Side-chain replacements in a nanobody against an archaeal AMMECR1 domain protein

The target was an AMMECR1 domain-containing protein from Archaea, possibly a single domain of it: MEVTILTKPEPYSEPKKMLPDLVRIGRDGLIVSRGPFSGLLLPQVAPECGFDAMDFLSQTCLKAGLPPDAWLDEDTEVQHFEAQIFAEAAPEREVIEKSYADTTCGT

The starting binder was a nanobody of 113 residues: QVQLQESGGGLVQPGGSLRLSCAASGTDLSRSLLGWYRQAPGKERELVASIFSSGNTYYAESVEGRFTISRDNVKNTLYLQMNSLKPEDTAMYYCRDALENSWGQGTQVTVSS

Folding the sequences together gives this model.
Amino acid sequence: MEVTILTKPEPYSEPKKMLPDLVRIGRDGLIVSRGPFSGLLLPQVAPECGFDAMDFLSQTCLKAGLPPDAWLDEDTEVQHFEAQIFAEAAPEREVIEKSYADTTCGT
Amino acid sequence: QVQLQESGGGLVQPGGSLRLSCAASGTDLSRSLLGWYRQAPGKERELVASIFSSGNTYYAESVEGRFTISRDNVKNTLYLQMNSLKPEDTAMYYCRDALENSWGQGTQVTVSS
């Protein structure tokens, strides 16, 4: 059984144009929100789907139901976080099962 | 200095086709978030299609299946192929480099019988 722990999401304080330089592919997850719309992609999604930083930002907007350029708007909040996976070990052996990969490229 | 120049607009009958071009200078289109926007009289400018640096694309629901965005990185030119045009597609079409927040001056597309 695996447990994924997310760090506290933090907004980027830098200008929106700089975000592609700040997103660490394979390490950062993203949350995009504007009003009632929000979406989240886990850190593993970008490398699994072959997204670069700008594509990852845009795809997180699409997950939120926003246009792909929404992360450039002042009204859109972009937060980053990390995910840490903890595997539960059996008493006398380690058993690791990753069963929750809701990180499909098609969605 | 980023400059974007659209061309290829015109008058076309319903069901017809047009191909818009956006020639860019002062920026590398292969590393930006590119899009075509349109604005009809009295309406807000809306995103029509985008192409990401990865080559992935996005289309507004109203044009999906009829429009195709593409990029020629050698010519540093963005394209929009518009097929099965409808009167509702009548608008001024703008090319945008969203990362640089640069706009072209626009090219008019008019679909009328």

The site combined helical target residues, among them K17, M54, D55, S58, Q59, L62, W71 and L72, with loop residues such as D52, P68 and D69. The binder's CDR2 lay along target D52, D55, S58, L62 and P68, its CDR3 reached K17 and D69, and its CDR1 and framework met the P68–D69 loop. Both chains are numbered sequentially, without an antibody scheme. Every structure and binding outcome here was computed, and none was measured.

The first mutant was A98L, in CDR3, where the alanine only grazed target L72. Taken alone, this replacement was predicted to loosen binding. The leucine reached target D69 and L72, but binder L33 lost target D69 and binder L99 lost target K17, so the added bulk may have displaced its neighbours.

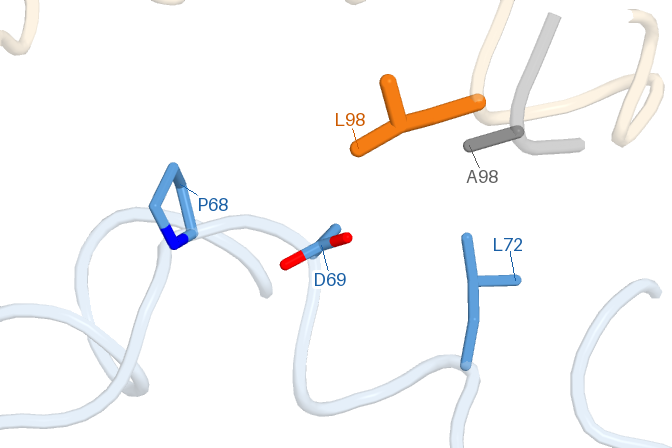
A98L is shown beside target P68, D69 and L72, with the old side chain gray, the new one orange and target residues blue. The close-ups each come from a single predicted structure, whose polar contacts are dashed; the text counts only contacts that most of the models share.

In F52Y+L99Y, the CDR2 phenylalanine had rested against target D55, S58 and P68, and the CDR3 leucine against target K17. The model suggested far lower affinity than before. It could not place the binder reliably, so no contacts explained the loss, and neither tyrosine could be singled out.

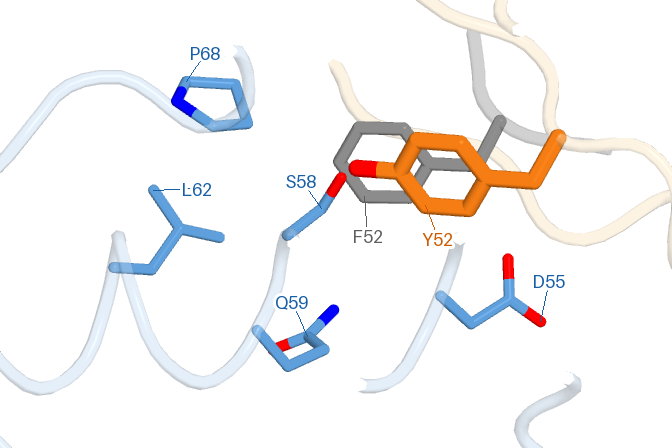
F52Y is shown with target D55, S58, Q59, L62 and P68.

Y58F removed the hydroxyl from a CDR2 ring lying on target L62 and P68. The binder's predicted hold was about unchanged, and the starting design stayed the running best. Phenylalanine kept both contacts, suggesting that the ring mattered more than its hydroxyl. Binder L99 meanwhile shifted from target K17 to W71 and L72.

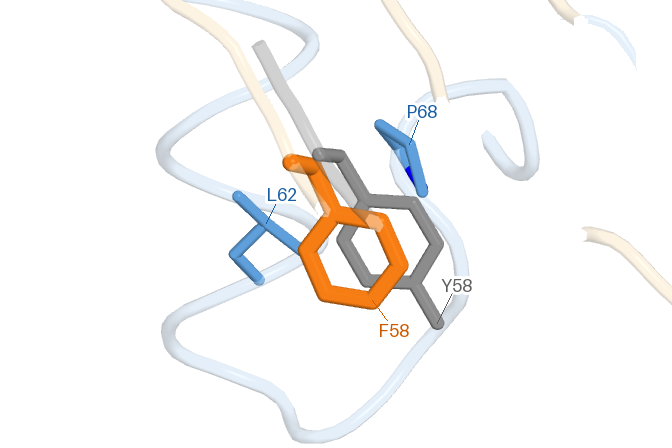
Y58F is shown with target L62 and P68.

S50M replaced a CDR2 serine that scarcely reached target P68. What it did, in the prediction, was boost binding, and it became the running best. Methionine lay against target P68 and D69, although binder L33 lost its contact with D69. The long, flexible side chain probably filled space beside the proline that serine had left open.

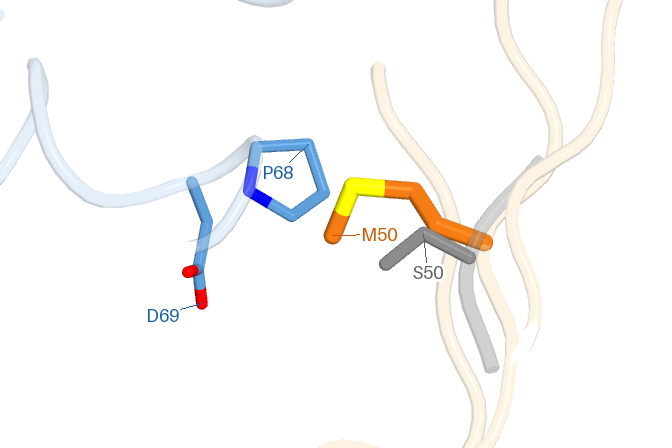
S50M is shown with target P68 and D69.

R31P+N56Y+Y58W changed a CDR1 arginine that brushed target M54, a CDR2 asparagine that brushed target F51 and D55, and the ring on target L62 and P68. On computed binding, the mutant underperformed the running best. Binder Y56 hydrogen-bonded to target Q59, W58 kept the ring's contacts, and L33 gained target M54, while P31 had no lasting partner. Proline may have strained CDR1, or tryptophan may have been too large, but the effects were not separated.

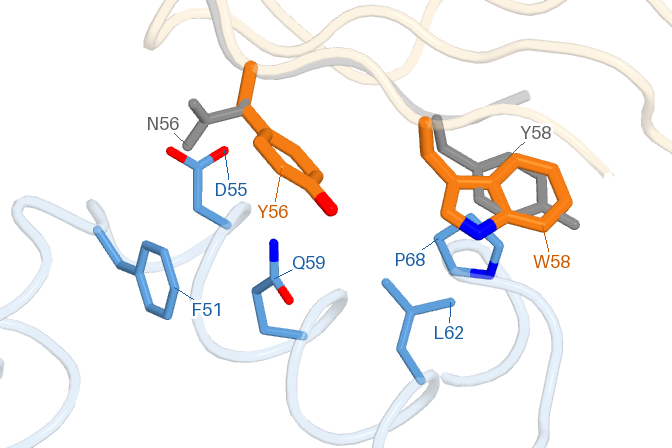
N56Y and Y58W are shown with target F51, D55, Q59, L62 and P68.

S32Q+Y58H altered a CDR1 serine at the fringe of target M54 and, again, the ring on target L62 and P68. This mutant was predicted to bind about as tightly as the running best and was not kept. Both new residues repeated the old contacts, so position 58 seemed to tolerate a smaller, more polar ring.

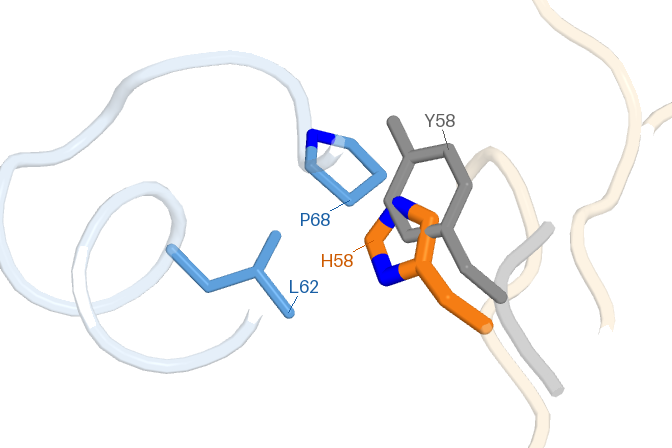
Y58H is shown with target L62 and P68.

A98I+L99F enlarged two CDR3 residues, the alanine near target L72 and the leucine then resting on target M54. The model suggested lower affinity than before. Binder F99 spread across target K17, P20, M54 and W71, while I98 only skimmed D69 and L72. However, binder L33 lost target W71 and M50 lost target D69, so the wider CDR3 footprint may have cost fit elsewhere.

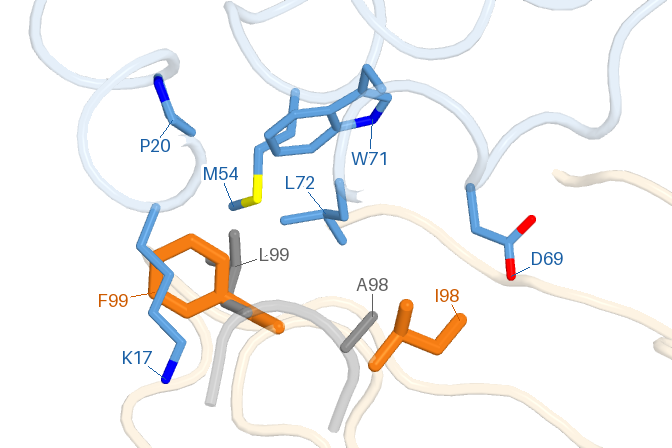
L99F and A98I are shown with target K17, P20, M54, D69, W71 and L72.

N101L replaced a CDR3 asparagine with no persistent target contact. In this mutant, the modelled hold on the target was weaker. Leucine found no partner either, and the contacts did not explain the result.

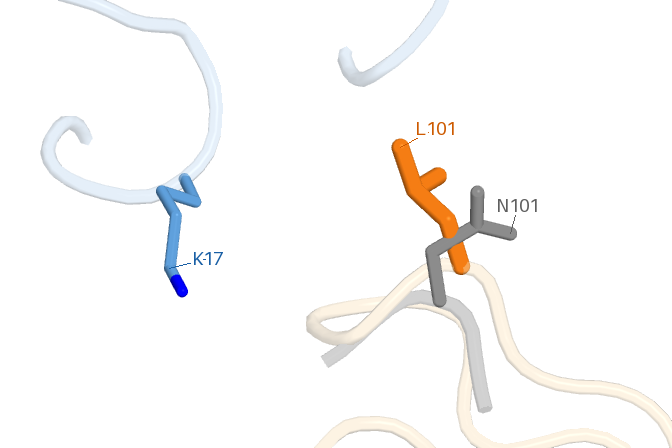
N101L is shown with target K17.

S53N+R96S changed a CDR2 serine hydrogen-bonded to target D52 and a CDR3 arginine salt-bridged to target D69. Together they boosted predicted binding, and both entered the running best. Binder N53 kept the bond to D52, while S96 made no lasting contact and M50 slipped off D69. The salt bridge was evidently dispensable here. Asparagine's amide may have suited the aspartate better, though neither replacement was tested alone.

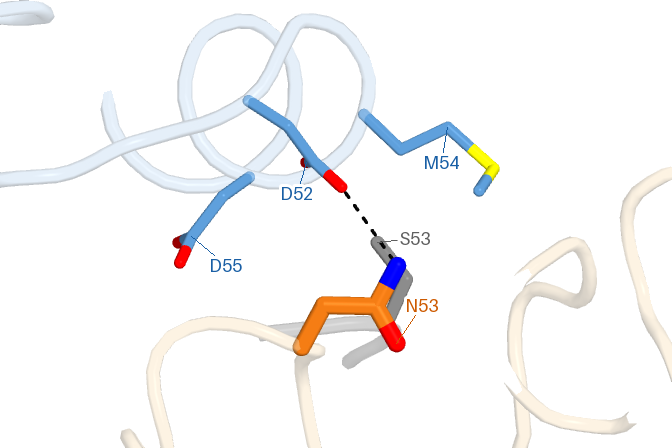
S53N is shown with target D52, M54 and D55.

F52I+N53S replaced the phenylalanine against target D55 and S58 and restored serine opposite target D52. In the computed assessment, the binder fell far below the running best. Yet I52 touched target M54, D55 and S58, and S53 still bonded to D52. The contacts left so large a drop unexplained, although isoleucine's branch near the backbone may have fitted poorly.

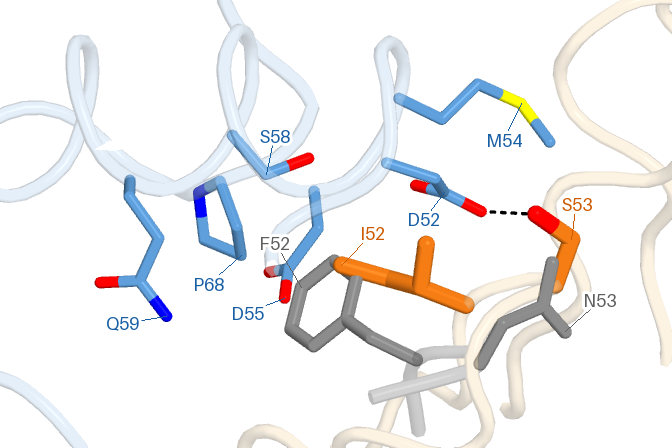
F52I and N53S are shown with target D52, M54, D55, S58, Q59 and P68.

L34V+F52L+N56Y changed a CDR1 leucine with no regular target partner, the phenylalanine against target D55 and S58, and an asparagine now skimming target F51 and Q59. The mutant was expected to bind more tightly and became the running best. Binder V34 stayed off the target, L52 lay along target D55, S58 and Q59, and Y56 covered target L62 and G106. Binder L33 and M50 both regained target D69. A closer fit along the helix was a plausible cause, but no single replacement could take the credit, and N56Y had earlier appeared in a mutant predicted to be weaker.

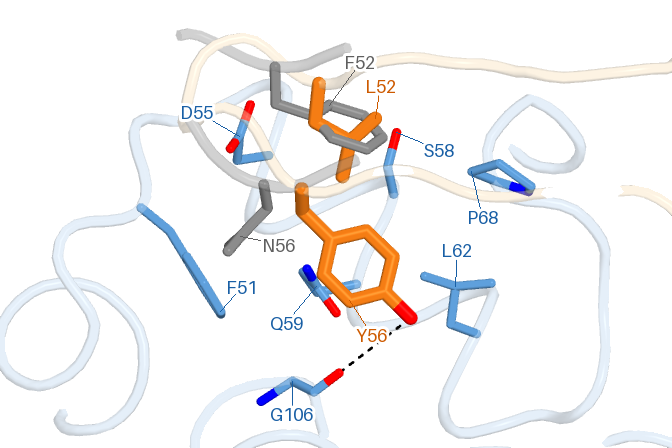
F52L and N56Y are shown with target F51, D55, S58, Q59, L62, P68 and G106.

L52G removed the side chain lying along target D55, S58 and Q59. The model suggested that this lowered affinity. Glycine hardly reached D55, and binder Y56 moved to that residue from target L62 and G106. The leucine had probably both covered the helix and held the tyrosine in place.

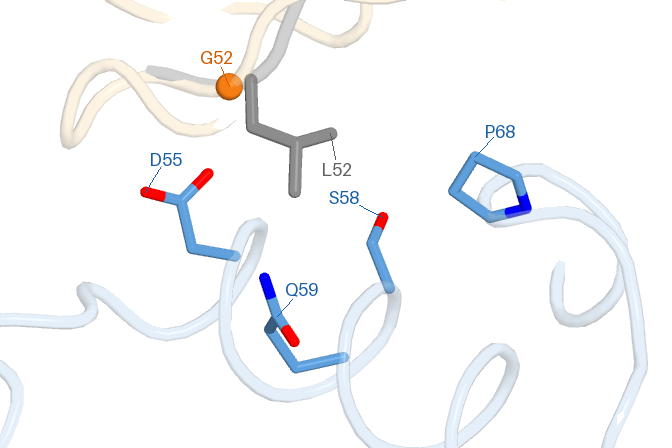
L52G is shown with target D55, S58, Q59 and P68.

N53Y+S54H altered two polar CDR2 residues. The asparagine had hydrogen-bonded to target D52, the serine to target D55, and both backbones to D55. The predicted hold became much weaker. Binder Y53 leaned on D52 without bonding to it, though its backbone bond survived. H54 bonded to target D55 and the G50 backbone and touched F51, but lost its own backbone bond. Binder L52 also left D55, and the salt bridge from binder E100 to target K17 broke. The rings probably crowded a turn suited to small residues.

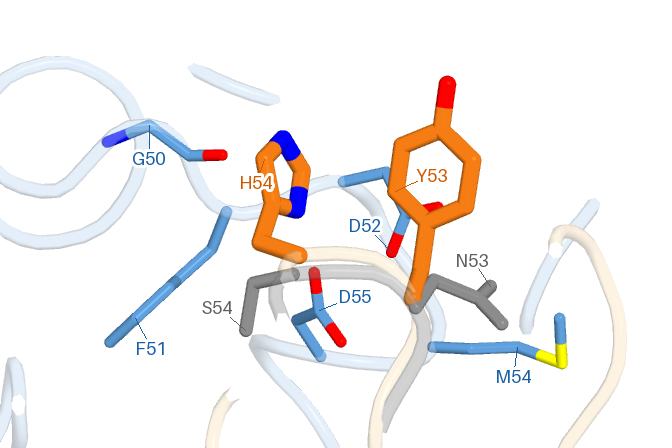
S54H and N53Y are shown with target G50, F51, D52, M54 and D55.

N53E changed only the asparagine bonded to target D52 and, through its backbone, D55. Its predicted effect was to reduce binding sharply. Glutamate kept the backbone bond and touched target M54, but put a negative charge beside both aspartates, making repulsion the likely cause. Binder L47 also lost target P68, and L52 lost target Q59.

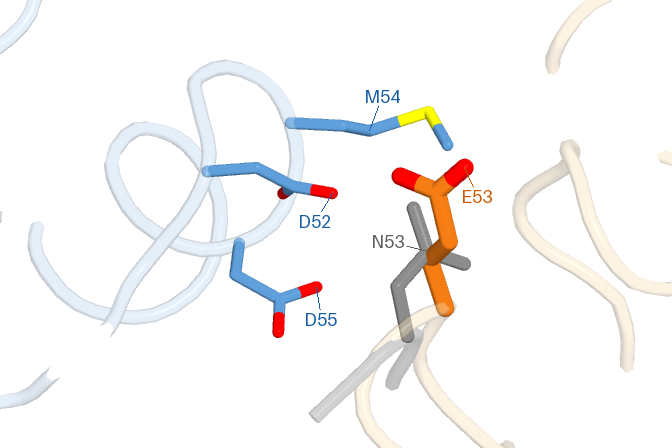
N53E is shown with target D52, M54 and D55.

A98I, now by itself, replaced the alanine at the edge of target L72. In the modelling, the binder performed like the running best, and the alanine was retained. Isoleucine settled against L72, but binder L33 lost target D69 and L99 lost target M54. As with A98L, bulk here seemed to trade one contact for others.

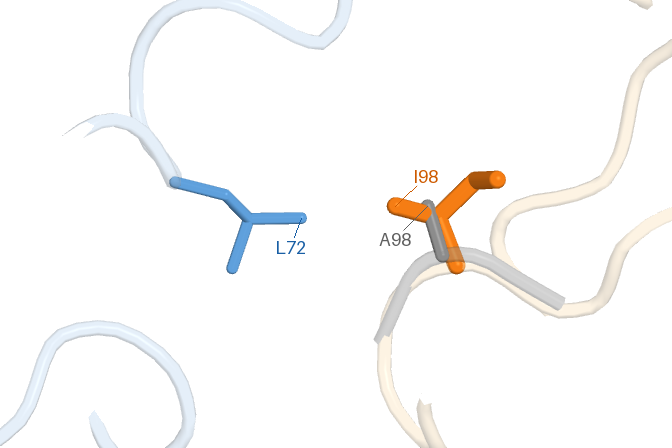
A98I is shown with target L72.

M50R+N53F replaced the methionine against target P68 and D69 and the asparagine bonded to target D52 and D55. This mutant was predicted to bind far less tightly. No dependable complex emerged, so explanations were speculative: phenylalanine could not donate a side-chain hydrogen bond, and arginine may have suited the proline surface poorly.

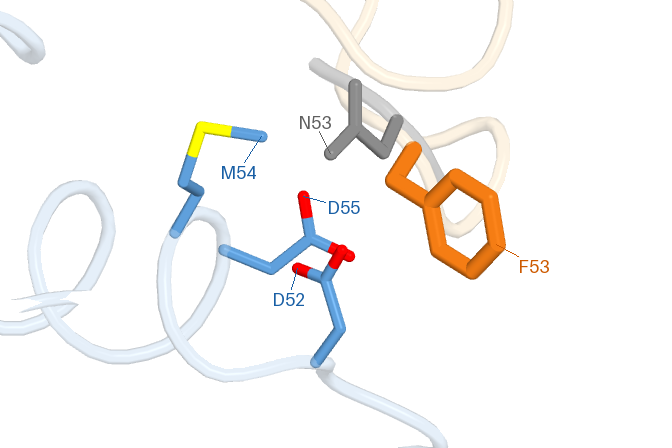
N53F is shown with target D52, M54 and D55.

S32R+N53G+S54V changed the serine near target M54 and the pair bonded to target D52 and D55. The model suggested far lower affinity than before. Binder R32 still only grazed M54, G53 kept just its backbone bond to D55, and V54 touched target F51 without bonding. Binder L52 again left D55, and E100 lost target K17. Removing most of the bonds to the two aspartates was the likeliest cause.

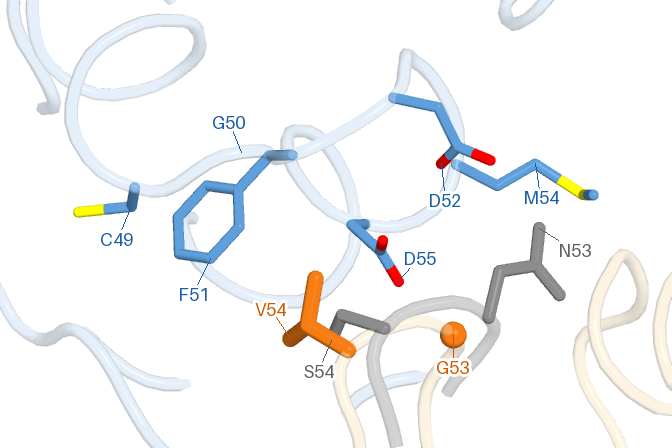
S54V and N53G are shown with target C49, G50, F51, D52, M54 and D55.

The best design overall carried L34V+S50M+F52L+S53N+N56Y+R96S. It was predicted to bind far better than the start, with a confidently modelled interface: QVQLQESGGGLVQPGGSLRLSCAASGTDLSRSLVGWYRQAPGKERELVAMILNSGYTYYAESVEGRFTISRDNVKNTLYLQMNSLKPEDTAMYYCSDALENSWGQGTQVTVSS

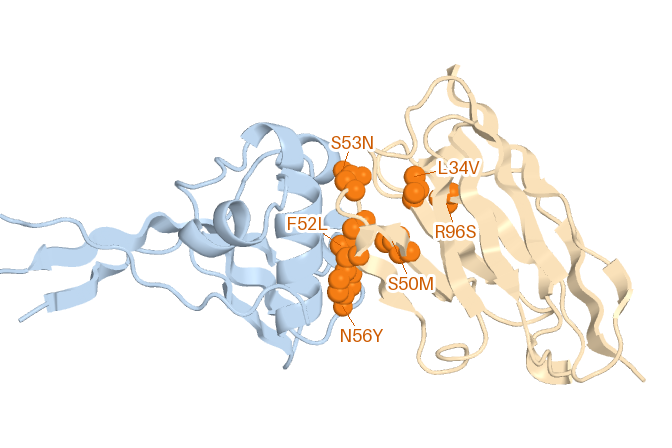
The final complex is shown with the target pale blue, the binder pale orange and the side chains that differ from the start as orange spheres.

Above all, the predictions favored small, neutral hydrogen-bonding residues at binder positions 53 and 54, asparagine and serine, facing target D52 and D55. Beside them they favored nonpolar coverage: methionine at 50 against target P68 and D69, leucine at 52 along the helix, tyrosine at 56 over target L62, and a ring at 58 over L62 and P68. The best design also kept binder L33, Y37 and L47 at the P68–D69 loop, with Y37 bonded to D69, and L99 and E100 at target K17, with E100 forming a salt bridge. The predictions argued against negative charge at 53, glycine at 52 and leucine at 98 or 101. Less directly, since these came in combinations, they disfavored rings or the loss of polar side chains at 53 and 54, tyrosine or isoleucine at 52, and larger residues at 99.